Fitting antibody loops to a charged surface on Q10081

A surface that mixes charged and nonpolar groups poses a chemical dilemma: covering the nonpolar groups is favorable, but stripping water from the charges is costly unless they find new partners. The site considered here, on the protein with UniProt accession Q10081, is such a mixture, spread over helices, loops and strands.

Target sequence: MSNLEFVYKYFNSLDVKELYDIYLLRTNVFVVEQKCAYPEVDEIDLKCGHLMLRNANGKLVAYARLIPEQQQTVRIGRVVVDPDERKNGYGRKLMLQALETSKQEFSSSKTFVLSSQEYAQPLYRSVGFKKCSDAYLEDGIPHVEMRLEL

Starting antibody Fv, heavy and light chains: VH: QVQLVQSGAEVKKPGSSVKVSCKASGYTFTDYYMHWVRQAPGQGLEWIGAIDPSDSYTAYNQKFKGRATITADKSTSTAYMELSSLRSEDTAVYYCARGYEDTAMVPFDYWGQGTLVTVSS VL: QIQLTQSPSSLSASVGDRVTITCSASQSISYMYWYQQKPGKAPKAWIYDASNLETGVPSRFSGSGSGTDYTLTISSLQPEDFATYYCQQYSSYPLTFGGGTKVEIK

Folding the sequences together gives this model.
Amino acid sequence: MSNLEFVYKYFNSLDVKELYDIYLLRTNVFVVEQKCAYPEVDEIDLKCGHLMLRNANGKLVAYARLIPEQQQTVRIGRVVVDPDERKNGYGRKLMLQALETSKQEFSSSKTFVLSSQEYAQPLYRSVGFKKCSDAYLEDGIPHVEMRLEL
Amino acid sequence: QVQLVQSGAEVKKPGSSVKVSCKASGYTFTDYYMHWVRQAPGQGLEWIGAIDPSDSYTAYNQKFKGRATITADKSTSTAYMELSSLRSEDTAVYYCARGYEDTAMVPFDYWGQGTLVTVSS
Amino acid sequence: QIQLTQSPSSLSASVGDRVTITCSASQSISYMYWYQQKPGKAPKAWIYDASNLETGVPSRFSGSGSGTDYTLTISSLQPEDFATYYCQQYSSYPLTFGGGTKVEIK
Repeated sequence: MSNLEFVYKYFNSLDVKELYDIYLLRTNVFVVEQKCAYPEVDEIDLKCGHLMLRNANGKLVAYARLIPEQQQTVRIGRVVVDPDERKNGYGRKLMLQALETSKQEFSSSKTFVLSSQEYAQPLYRSVGFKKCSDAYLEDGIPHVEMRLEL
Repeated sequence: QVQLVQSGAEVKKPGSSVKVSCKASGYTFTDYYMHWVRQAPGQGLEWIGAIDPSDSYTAYNQKFKGRATITADKSTSTAYMELSSLRSEDTAVYYCARGYEDTAMVPFDYWGQGTLVTVSS
Repeated sequence: QIQLTQSPSSLSASVGDRVTITCSASQSISYMYWYQQKPGKAPKAWIYDASNLETGVPSRFSGSGSGTDYTLTISSLQPEDFATYYCQQYSSYPLTFGGGTKVEIK
């Protein structure tokens, strides 16, 4: 039986260990594994919500950031699952919780958006997102904007 | 335990159609994509397409668009792939394979046993 | 679409030899996967995310690479490693496989 715990905090409420865990997970996947050579840590981190999924041992197994935008919109970004914890359905659980947490924390929100690599669309479609743009290149990799309306 | 059991071998004439089934058990059918991959005798693997059983969204390799139709029946946990206007080069073993949903599409972790489709006149 | 070129297409080697198989992508990809296929059987997932061994895969297997160039290495070839190995990308639809590398044991 696995005990999973979601923790949501704005940047200023993160403790040092939580911030360390978040950046370790993000850099290991986006910079080291995926070789994305652009600044992983940015100013958006300072003014958004941070959603963490931890297992029973306290390990950070999945993460997303929730970014309030204009026009009652929340952007979900930096969606990541620890490579050693893949095949457990944590990506879908994270996305479902990201939607629920966004509704609770940003009560006026009506629209949720994200930028997806083309191959990742099935995950986001599984929780109700739909493609809403043509493909575009980001660091040479095809991406599409995806949207979910309440 | 996860199992994917496919329908039996088929012999078809050129110009006809074939519909291969793949019955899933041991997991929640609508939580995973079902992919179809074929392998001509002595040849490599070729992706045909996939379906999301939860809402019937499909993606196809453009090579097969117009000839391949992938469907799923949630009530029987069964995916289908129909290939029309068959030609001799469509002779192959056809596999279904489960694709796991995560932040990255996980590789095909479970495969059906394969269905040999032979197209000959 | 992304083309994957495997090299060599076939090889023969002796038990105990080190074997290296390469897979080159026509453009940069985020993830590379490897499958092992024995004659008459469905492929088996073998290496995921370029370097991670699937459960039950012997430690003599390893994978490496990033961007466009990936390798699968067998450090000390064993008789049960006779198979065809395929690389696969899923960074972009259509999903594509390499042409395969058939490994034969002398």

All structures and outcomes described here are model predictions, with no experimental test behind them. Residues are numbered sequentially along each chain, not by an antibody convention. Each variant is made from, and compared with, the best design so far, called the parent sequence.

The first variant combines heavy-chain Asp102Asn/Thr103Val/Ala104Trp/Val106Gln, in the CDR-H3 loop, with light-chain Ser30Gln. The starting antibody has no reliable placement on the target, so the old residues have no assignable contacts. Predicted binding stays just as poor. Removing a charge and adding a large ring leaves the placement unresolved.

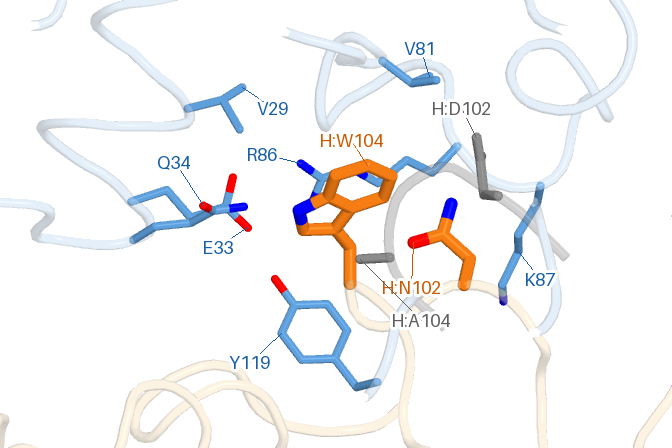
Heavy-chain Asp102Asn/Ala104Trp, with old side chains in gray, new ones in orange, and target residues including Val81, Arg86 and Tyr119 in blue. Dashes in these pictures mark polar contacts in a single prediction; only those that persist from model to model count as bonds in the text.

Heavy-chain Tyr57Glu and light-chain Tyr31Lys exchange two aromatic residues, neither with known partners, for charged ones. The model sees no improvement. It still cannot place the antibody, so the variant says little about either position.

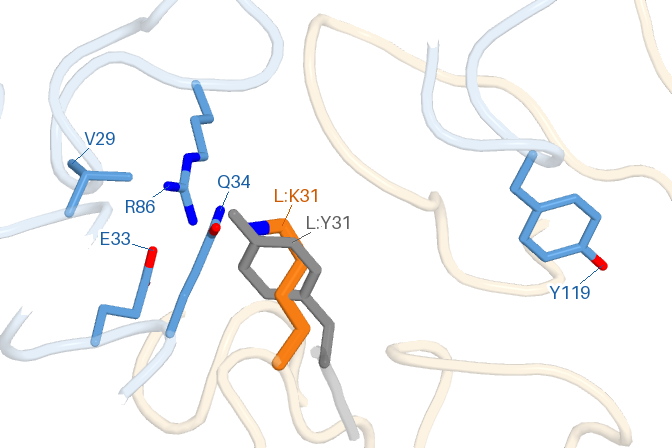
Light-chain Tyr31Lys, with target Glu33, Gln34 and Tyr119.

Light-chain Asp49Gly/Asn52Ser/Thr55Ser shrinks three CDR-L2 residues whose contacts are likewise undefined. The predicted effect is neutral. No dependable complex emerges, and the starting design remains the parent sequence.

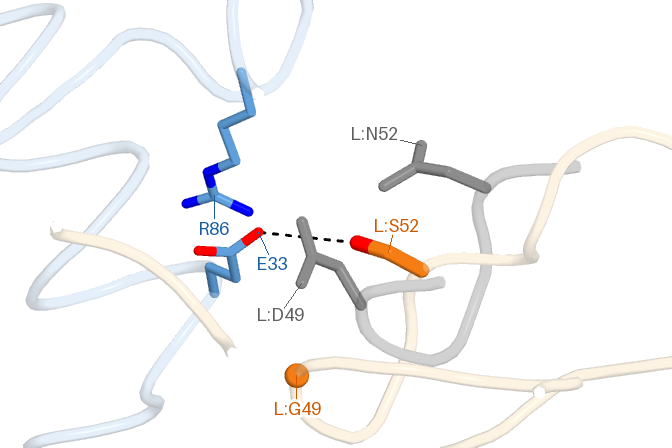
Light-chain Asp49Gly/Asn52Ser, with target Glu33 and Arg86.

Heavy-chain Tyr33Trp is paired with light-chain Asp49Ala/Asn52Ser/Glu54Gln/Thr55Ser, again at positions without established contacts. Predicted affinity is higher, and all five mutations are carried forward. The antibody now has a defined position, with heavy-chain Trp33 lying against target Gln121, Pro122 and Arg125. Light-chain Ala49 grazes target Glu33 and Arg86, light-chain Gln54 grazes target Lys87, and the new serines make no lasting contact. The broad indole may cover the helix better, and losing light-chain Asp49 may ease repulsion from target Glu33, but these contributions cannot be separated.

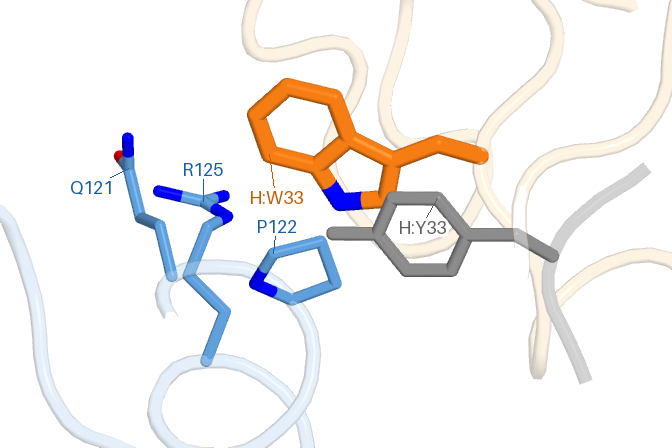
Heavy-chain Tyr33Trp, with target Gln121, Pro122 and Arg125.

Light-chain Ser91Thr adds a methyl group to a CDR-L3 residue that lightly brushes target Gln117, Glu118 and Pro142. This mutation is expected to hurt. The complex becomes uncertain again, suggesting that a branched side chain crowds this spot or alters the loop's shape.

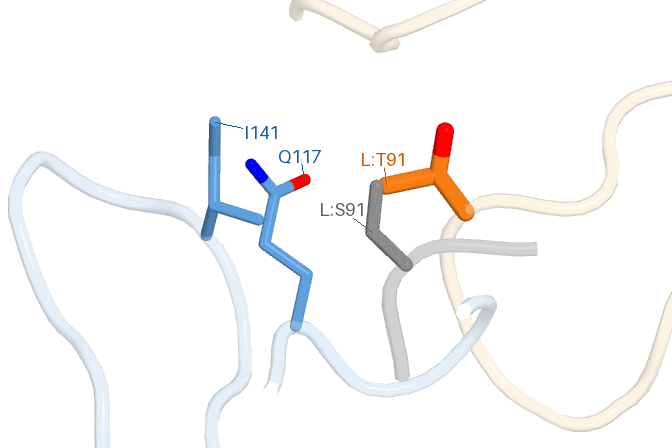
Light-chain Ser91Thr, with target Gln117 and Ile141.

Heavy-chain Asp55Glu/Glu101Met comes with light-chain Ala49Asn. In the parent sequence, heavy-chain Asp55 forms salt bridges with target Arg125 and Lys130, heavy-chain Glu101 rests against target Tyr119 and Pro122, and light-chain Ala49 skims target Glu33 and Arg86. Predicted affinity is lower, with no trustworthy placement. Lengthening the aspartate could spoil the geometry of its salt bridges, although either accompanying mutation could be responsible.

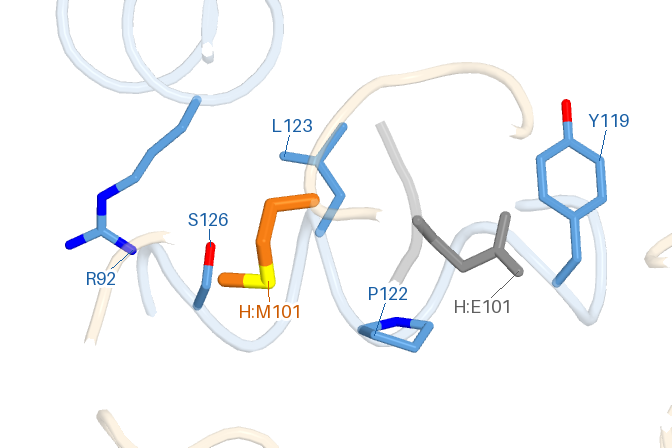
Heavy-chain Glu101Met, with target Tyr119, Pro122 and Leu123.

Heavy-chain Tyr100Gly removes a ring that has no persistent contact with the target. The predicted effect is strongly positive, and the glycine enters the parent sequence. It makes no steady contact either. Elsewhere, light-chain Ser91 gains a backbone-to-backbone hydrogen bond with target Glu118, while heavy-chain Glu101 leaves target Pro122. The benefit is probably indirect: less bulk or more backbone freedom in CDR-H3 may let the whole antibody settle better. A residue can thus matter greatly without touching the target.

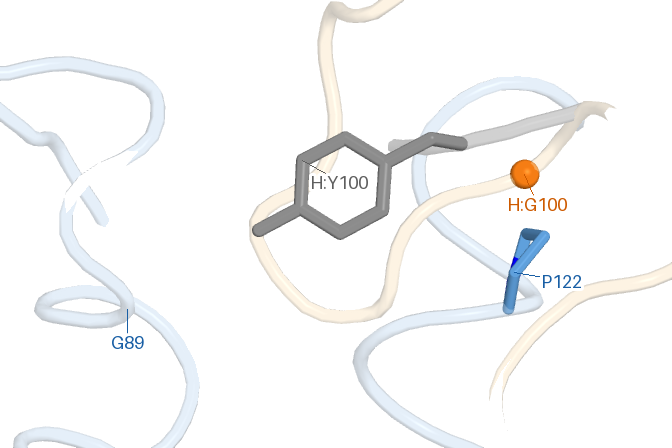
Heavy-chain Tyr100Gly, with target Gly89 and Pro122.

Heavy-chain Trp33Tyr/Gly99Glu replaces the indole covering target Pro122 and Arg125, along with a glycine that has no regular partner. By the model, this variant is far less likely to bind. Its placement is unresolved, so contacts cannot show whether the smaller ring, the new acid or their combination is at fault.

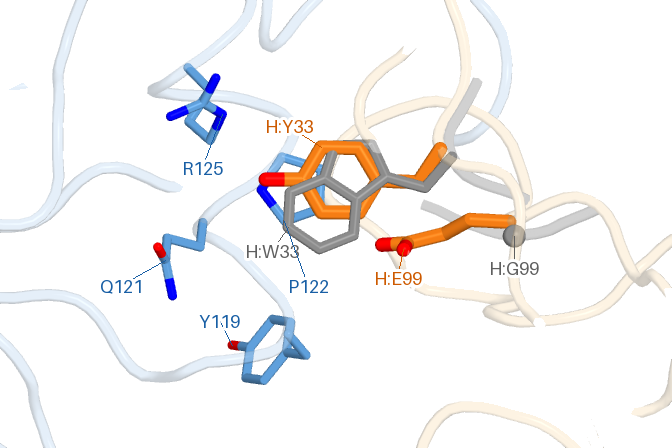
Heavy-chain Trp33Tyr/Gly99Glu, with target Tyr119, Pro122 and Arg125.

Heavy-chain Trp33Tyr/Gly100Tyr/Ala104Leu changes the same tryptophan, the noncontacting glycine at 100, and an alanine that just reaches target Tyr119. The predicted effect is negative. Heavy-chain Tyr33 meets target Pro122 and hydrogen-bonds to target Arg125, the restored Tyr100 leans on target Lys87, and the leucine only grazes target Arg86 and Tyr119. Light-chain Ser30 loses its packing against target Gln34. Giving up the glycine plausibly costs more than the new contacts return.

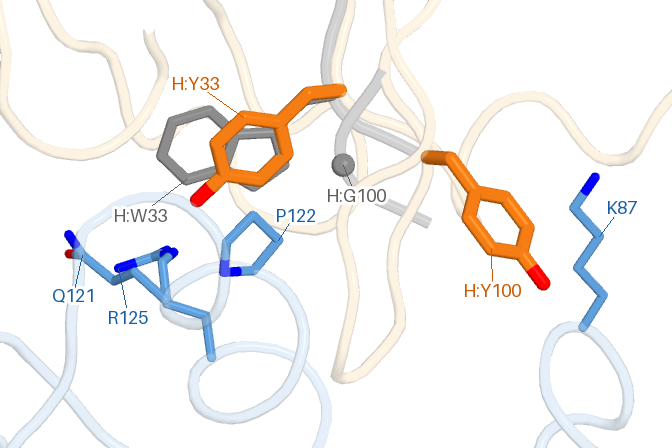
Heavy-chain Trp33Tyr/Gly100Tyr, with target Lys87, Pro122 and Arg125.

Heavy-chain Trp33Tyr/Ala50Trp/Gly100Tyr shrinks the ring over target Pro122 and Arg125 and puts aromatics at two positions without steady contacts. Predicted affinity is much lower. No reliable complex forms, perhaps because the added bulk disturbs how the loops fit together.

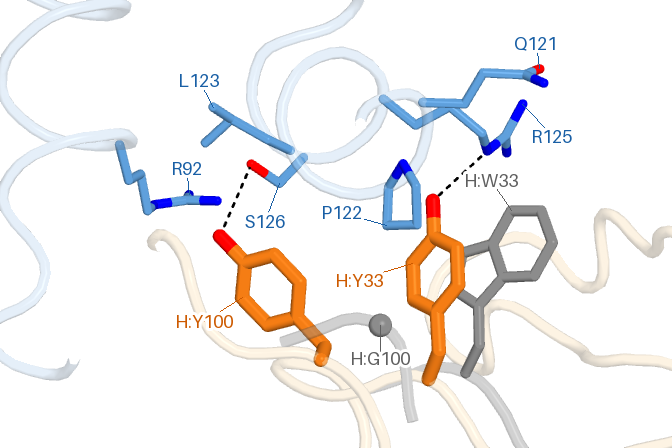
Heavy-chain Trp33Tyr/Gly100Tyr, with target Arg92, Pro122 and Arg125.

Heavy-chain Trp33Tyr/Ala104Tyr is joined by light-chain Ala49Gly. Besides the tryptophan, this replaces two alanines with marginal contacts, the heavy-chain one to target Tyr119 and the light-chain one to target Glu33 and Arg86. The combination is expected to hurt. Yet heavy-chain Tyr33 keeps both of the tryptophan's partners and hydrogen-bonds to target Arg125, and heavy-chain Tyr104 reaches target Val29, Val81 and Arg86. The new glycine has no steady partner, but other residues gain contacts with target Glu33, Lys87 and Arg125. The contacts do not explain the decline.

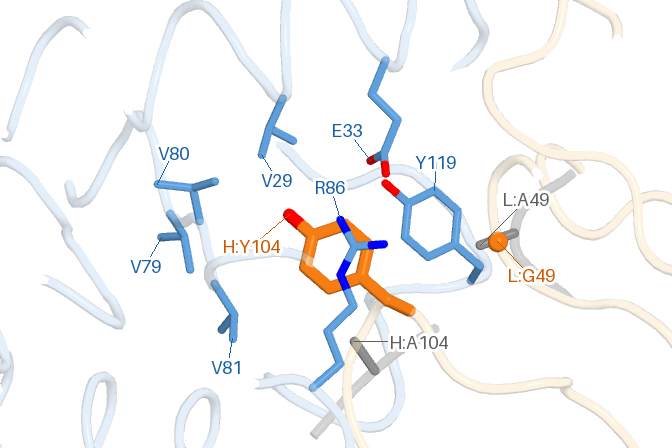
Heavy-chain Ala104Tyr and light-chain Ala49Gly, with the old binder laid onto the new pose beside target Val29, Glu33, Val81 and Arg86.

Heavy-chain Ala104Tyr alone enlarges the alanine that brushes target Tyr119. Predicted affinity is about the same, and the parent sequence stands. The ring lies against target Tyr119, Ala120 and Leu123, and heavy-chain Asp102 and Thr103 reach target Gly89 and Lys87, respectively. Light-chain Ser30, however, loses target Gln34, so gains in one loop may be offset in another.

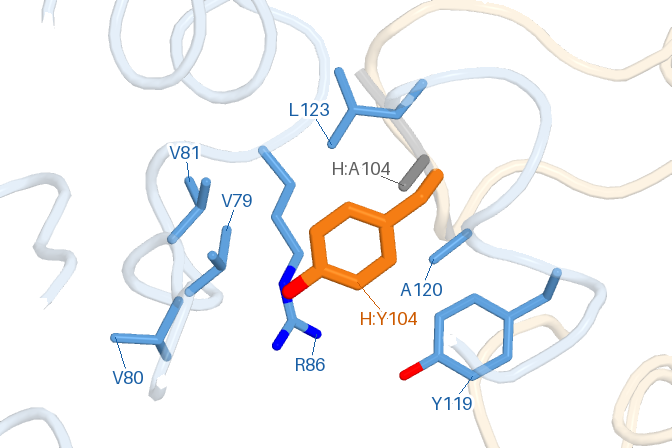
Heavy-chain Ala104Tyr, with target Tyr119, Ala120 and Leu123.

Heavy-chain Glu101Tyr/Asp102Glu replaces a glutamate in faint contact with target Lys87 and Leu123 and an aspartate with no stable partner. The pair is expected to help slightly and is retained. The tyrosine packs against target Arg92, Pro122 and Leu123, while the new glutamate meets target Gly89 and hydrogen-bonds to the backbone of target Gly91. Heavy-chain Trp33 also regains target Gln121. A ring probably suits this partly nonpolar helix face, and the longer acid may reach backbone groups more easily.

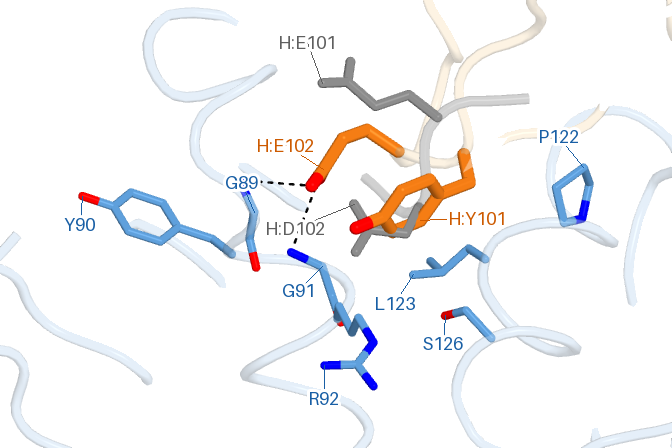
Heavy-chain Glu101Tyr/Asp102Glu, with the old binder laid onto the new pose beside target Gly89, Gly91, Arg92, Pro122 and Leu123.

Heavy-chain Thr103Leu changes a residue at the fringe of target Arg86, Tyr119 and Leu123. Predicted affinity is slightly higher, so the leucine stays. It nestles against target Ala120 and Leu123, where a longer hydrocarbon side chain likely buries more nonpolar surface. Heavy-chain Glu102 also gains packing with target Lys87, and heavy-chain Met105 with target Arg86.

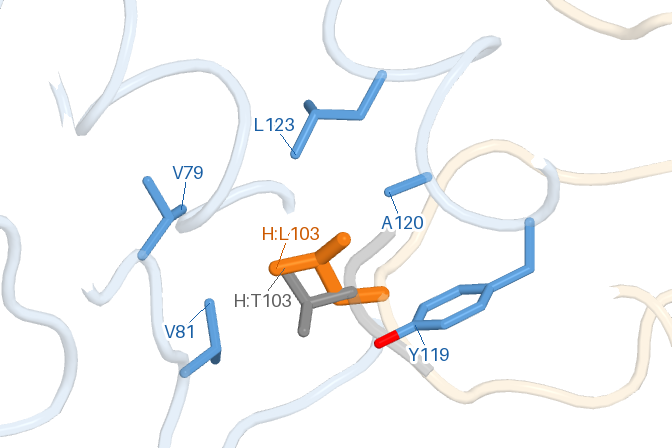
Heavy-chain Thr103Leu, with target Tyr119, Ala120 and Leu123.

Light-chain Tyr90Asp replaces a residue that lies against target Glu118 and Tyr119 and shares a backbone-to-backbone hydrogen bond with the latter. The model finds this variant less likely to bind. The aspartate keeps both interactions with target Tyr119 but loses target Glu118. Heavy-chain Tyr101 also loses its packing, although heavy-chain Glu102 gains hydrogen bonds to the target backbone. Exchanging a ring for a negative charge near a target glutamate is a likely cause.

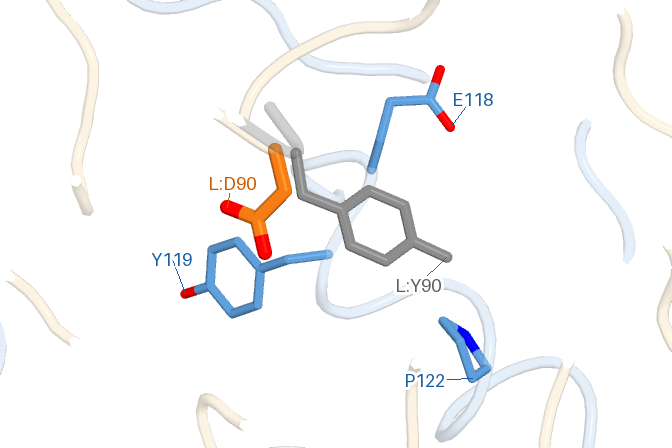
Light-chain Tyr90Asp, with target Glu118, Tyr119 and Pro122.

Heavy-chain Gly99Glu/Ala104Tyr/Met105Asp alters a glycine with no lasting contact, an alanine now resting on target Arg86, and a methionine against target Arg86 and Lys87. The predicted effect is positive, and this becomes the parent sequence. The aspartate forms a salt bridge with target Lys87. The tyrosine fits against target Val29, Val80, Val81 and Arg86 and hydrogen-bonds to the backbone of target Val79, while the glutamate only skims target Tyr119 and Pro122. Charge pairing and burial of the valines may both contribute. Since the tyrosine alone is neutral in an earlier parent sequence, and the glutamate also appears in a much poorer variant, any benefit from them may depend on their neighbors.

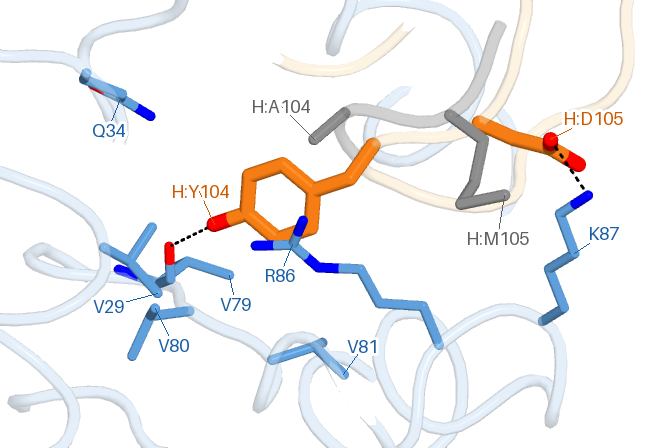
Heavy-chain Ala104Tyr/Met105Asp, with target Val29, Val79, Val81, Arg86 and Lys87.

Heavy-chain Ala50Glu/Val106Thr is combined with light-chain Ser30Thr. Neither heavy-chain residue has a steady partner, whereas the serine touches target Gln34 and hydrogen-bonds to target Gln117. Predicted affinity is higher, and all three mutations are kept. Light-chain Thr30 preserves those interactions and adds packing against target Gln117 and Tyr119. Heavy-chain Glu50 just reaches target Arg125, and heavy-chain Thr106 has no consistent contact.

The surrounding network also shifts. Target Arg125 trades its salt bridges with heavy-chain Asp52 and Asp55 for one with heavy-chain Glu99. Heavy-chain Glu102 gains hydrogen bonds to the backbone of target Lys87 and Asn88, while heavy-chain Trp33 loses target Pro122. The improvement could reflect this rearrangement, the threonine's extra methyl group, or both.

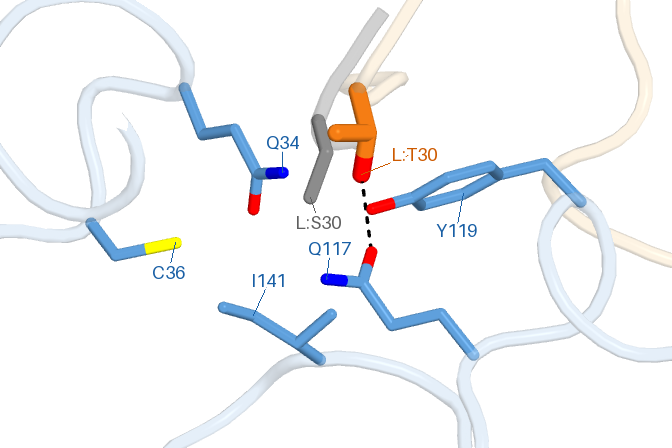
Light-chain Ser30Thr, with target Gln34, Gln117 and Tyr119.

This variant is the best overall, with a confidently modelled interface and a far better predicted prospect of binding than the starting antibody.

Final sequences: VH: QVQLVQSGAEVKKPGSSVKVSCKASGYTFTDYWMHWVRQAPGQGLEWIGEIDPSDSYTAYNQKFKGRATITADKSTSTAYMELSSLRSEDTAVYYCAREGYELYDTPFDYWGQGTLVTVSS VL: QIQLTQSPSSLSASVGDRVTITCSASQSITYMYWYQQKPGKAPKAWIYAASSLQSGVPSRFSGSGSGTDYTLTISSLQPEDFATYYCQQYSSYPLTFGGGTKVEIK

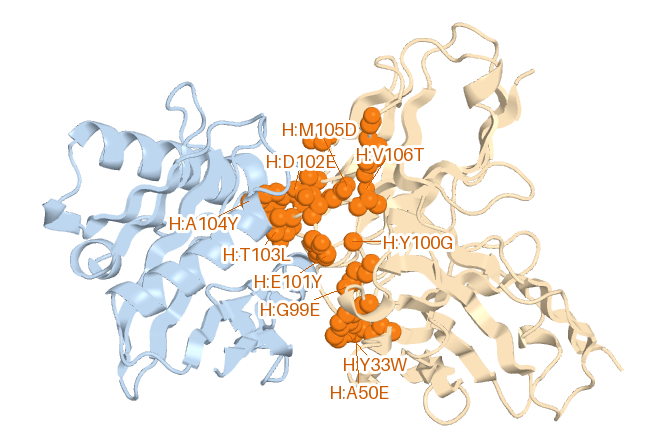
The whole final complex, with the target in pale blue, the binder in pale orange, and side chains that differ from the start as orange spheres.

Against this target, the predictions favor acids placed to meet its basic side chains: heavy-chain Asp55 with target Lys130, heavy-chain Glu99 with target Arg125, and heavy-chain Asp105 with target Lys87. Heavy-chain Glu102 supplies hydrogen bonds to the target backbone from Lys87 to Gly89.

Between these charges, they favor aromatic and aliphatic packing. On the heavy chain, Trp33 covers target Arg125, Tyr101 meets target Arg92, Pro122 and Ser126, Leu103 meets target Ala120 and Leu123, and Tyr104 covers target Val29 and Val81. Every return to tyrosine at heavy-chain position 33 fares worse in the model, though that mutation is never tested alone. On the light chain, Thr30, Tyr31, Tyr90 and Tyr93 combine packing with hydrogen bonds around target Glu33, Gln34, Gln117 to Tyr119, and Arg125.

The predictions also favor glycine over tyrosine at heavy-chain position 100, the largest gain traced to a single mutation. They argue against threonine at light-chain position 91, against aspartate in place of light-chain Tyr90, and against adding bulk merely because it makes more contacts.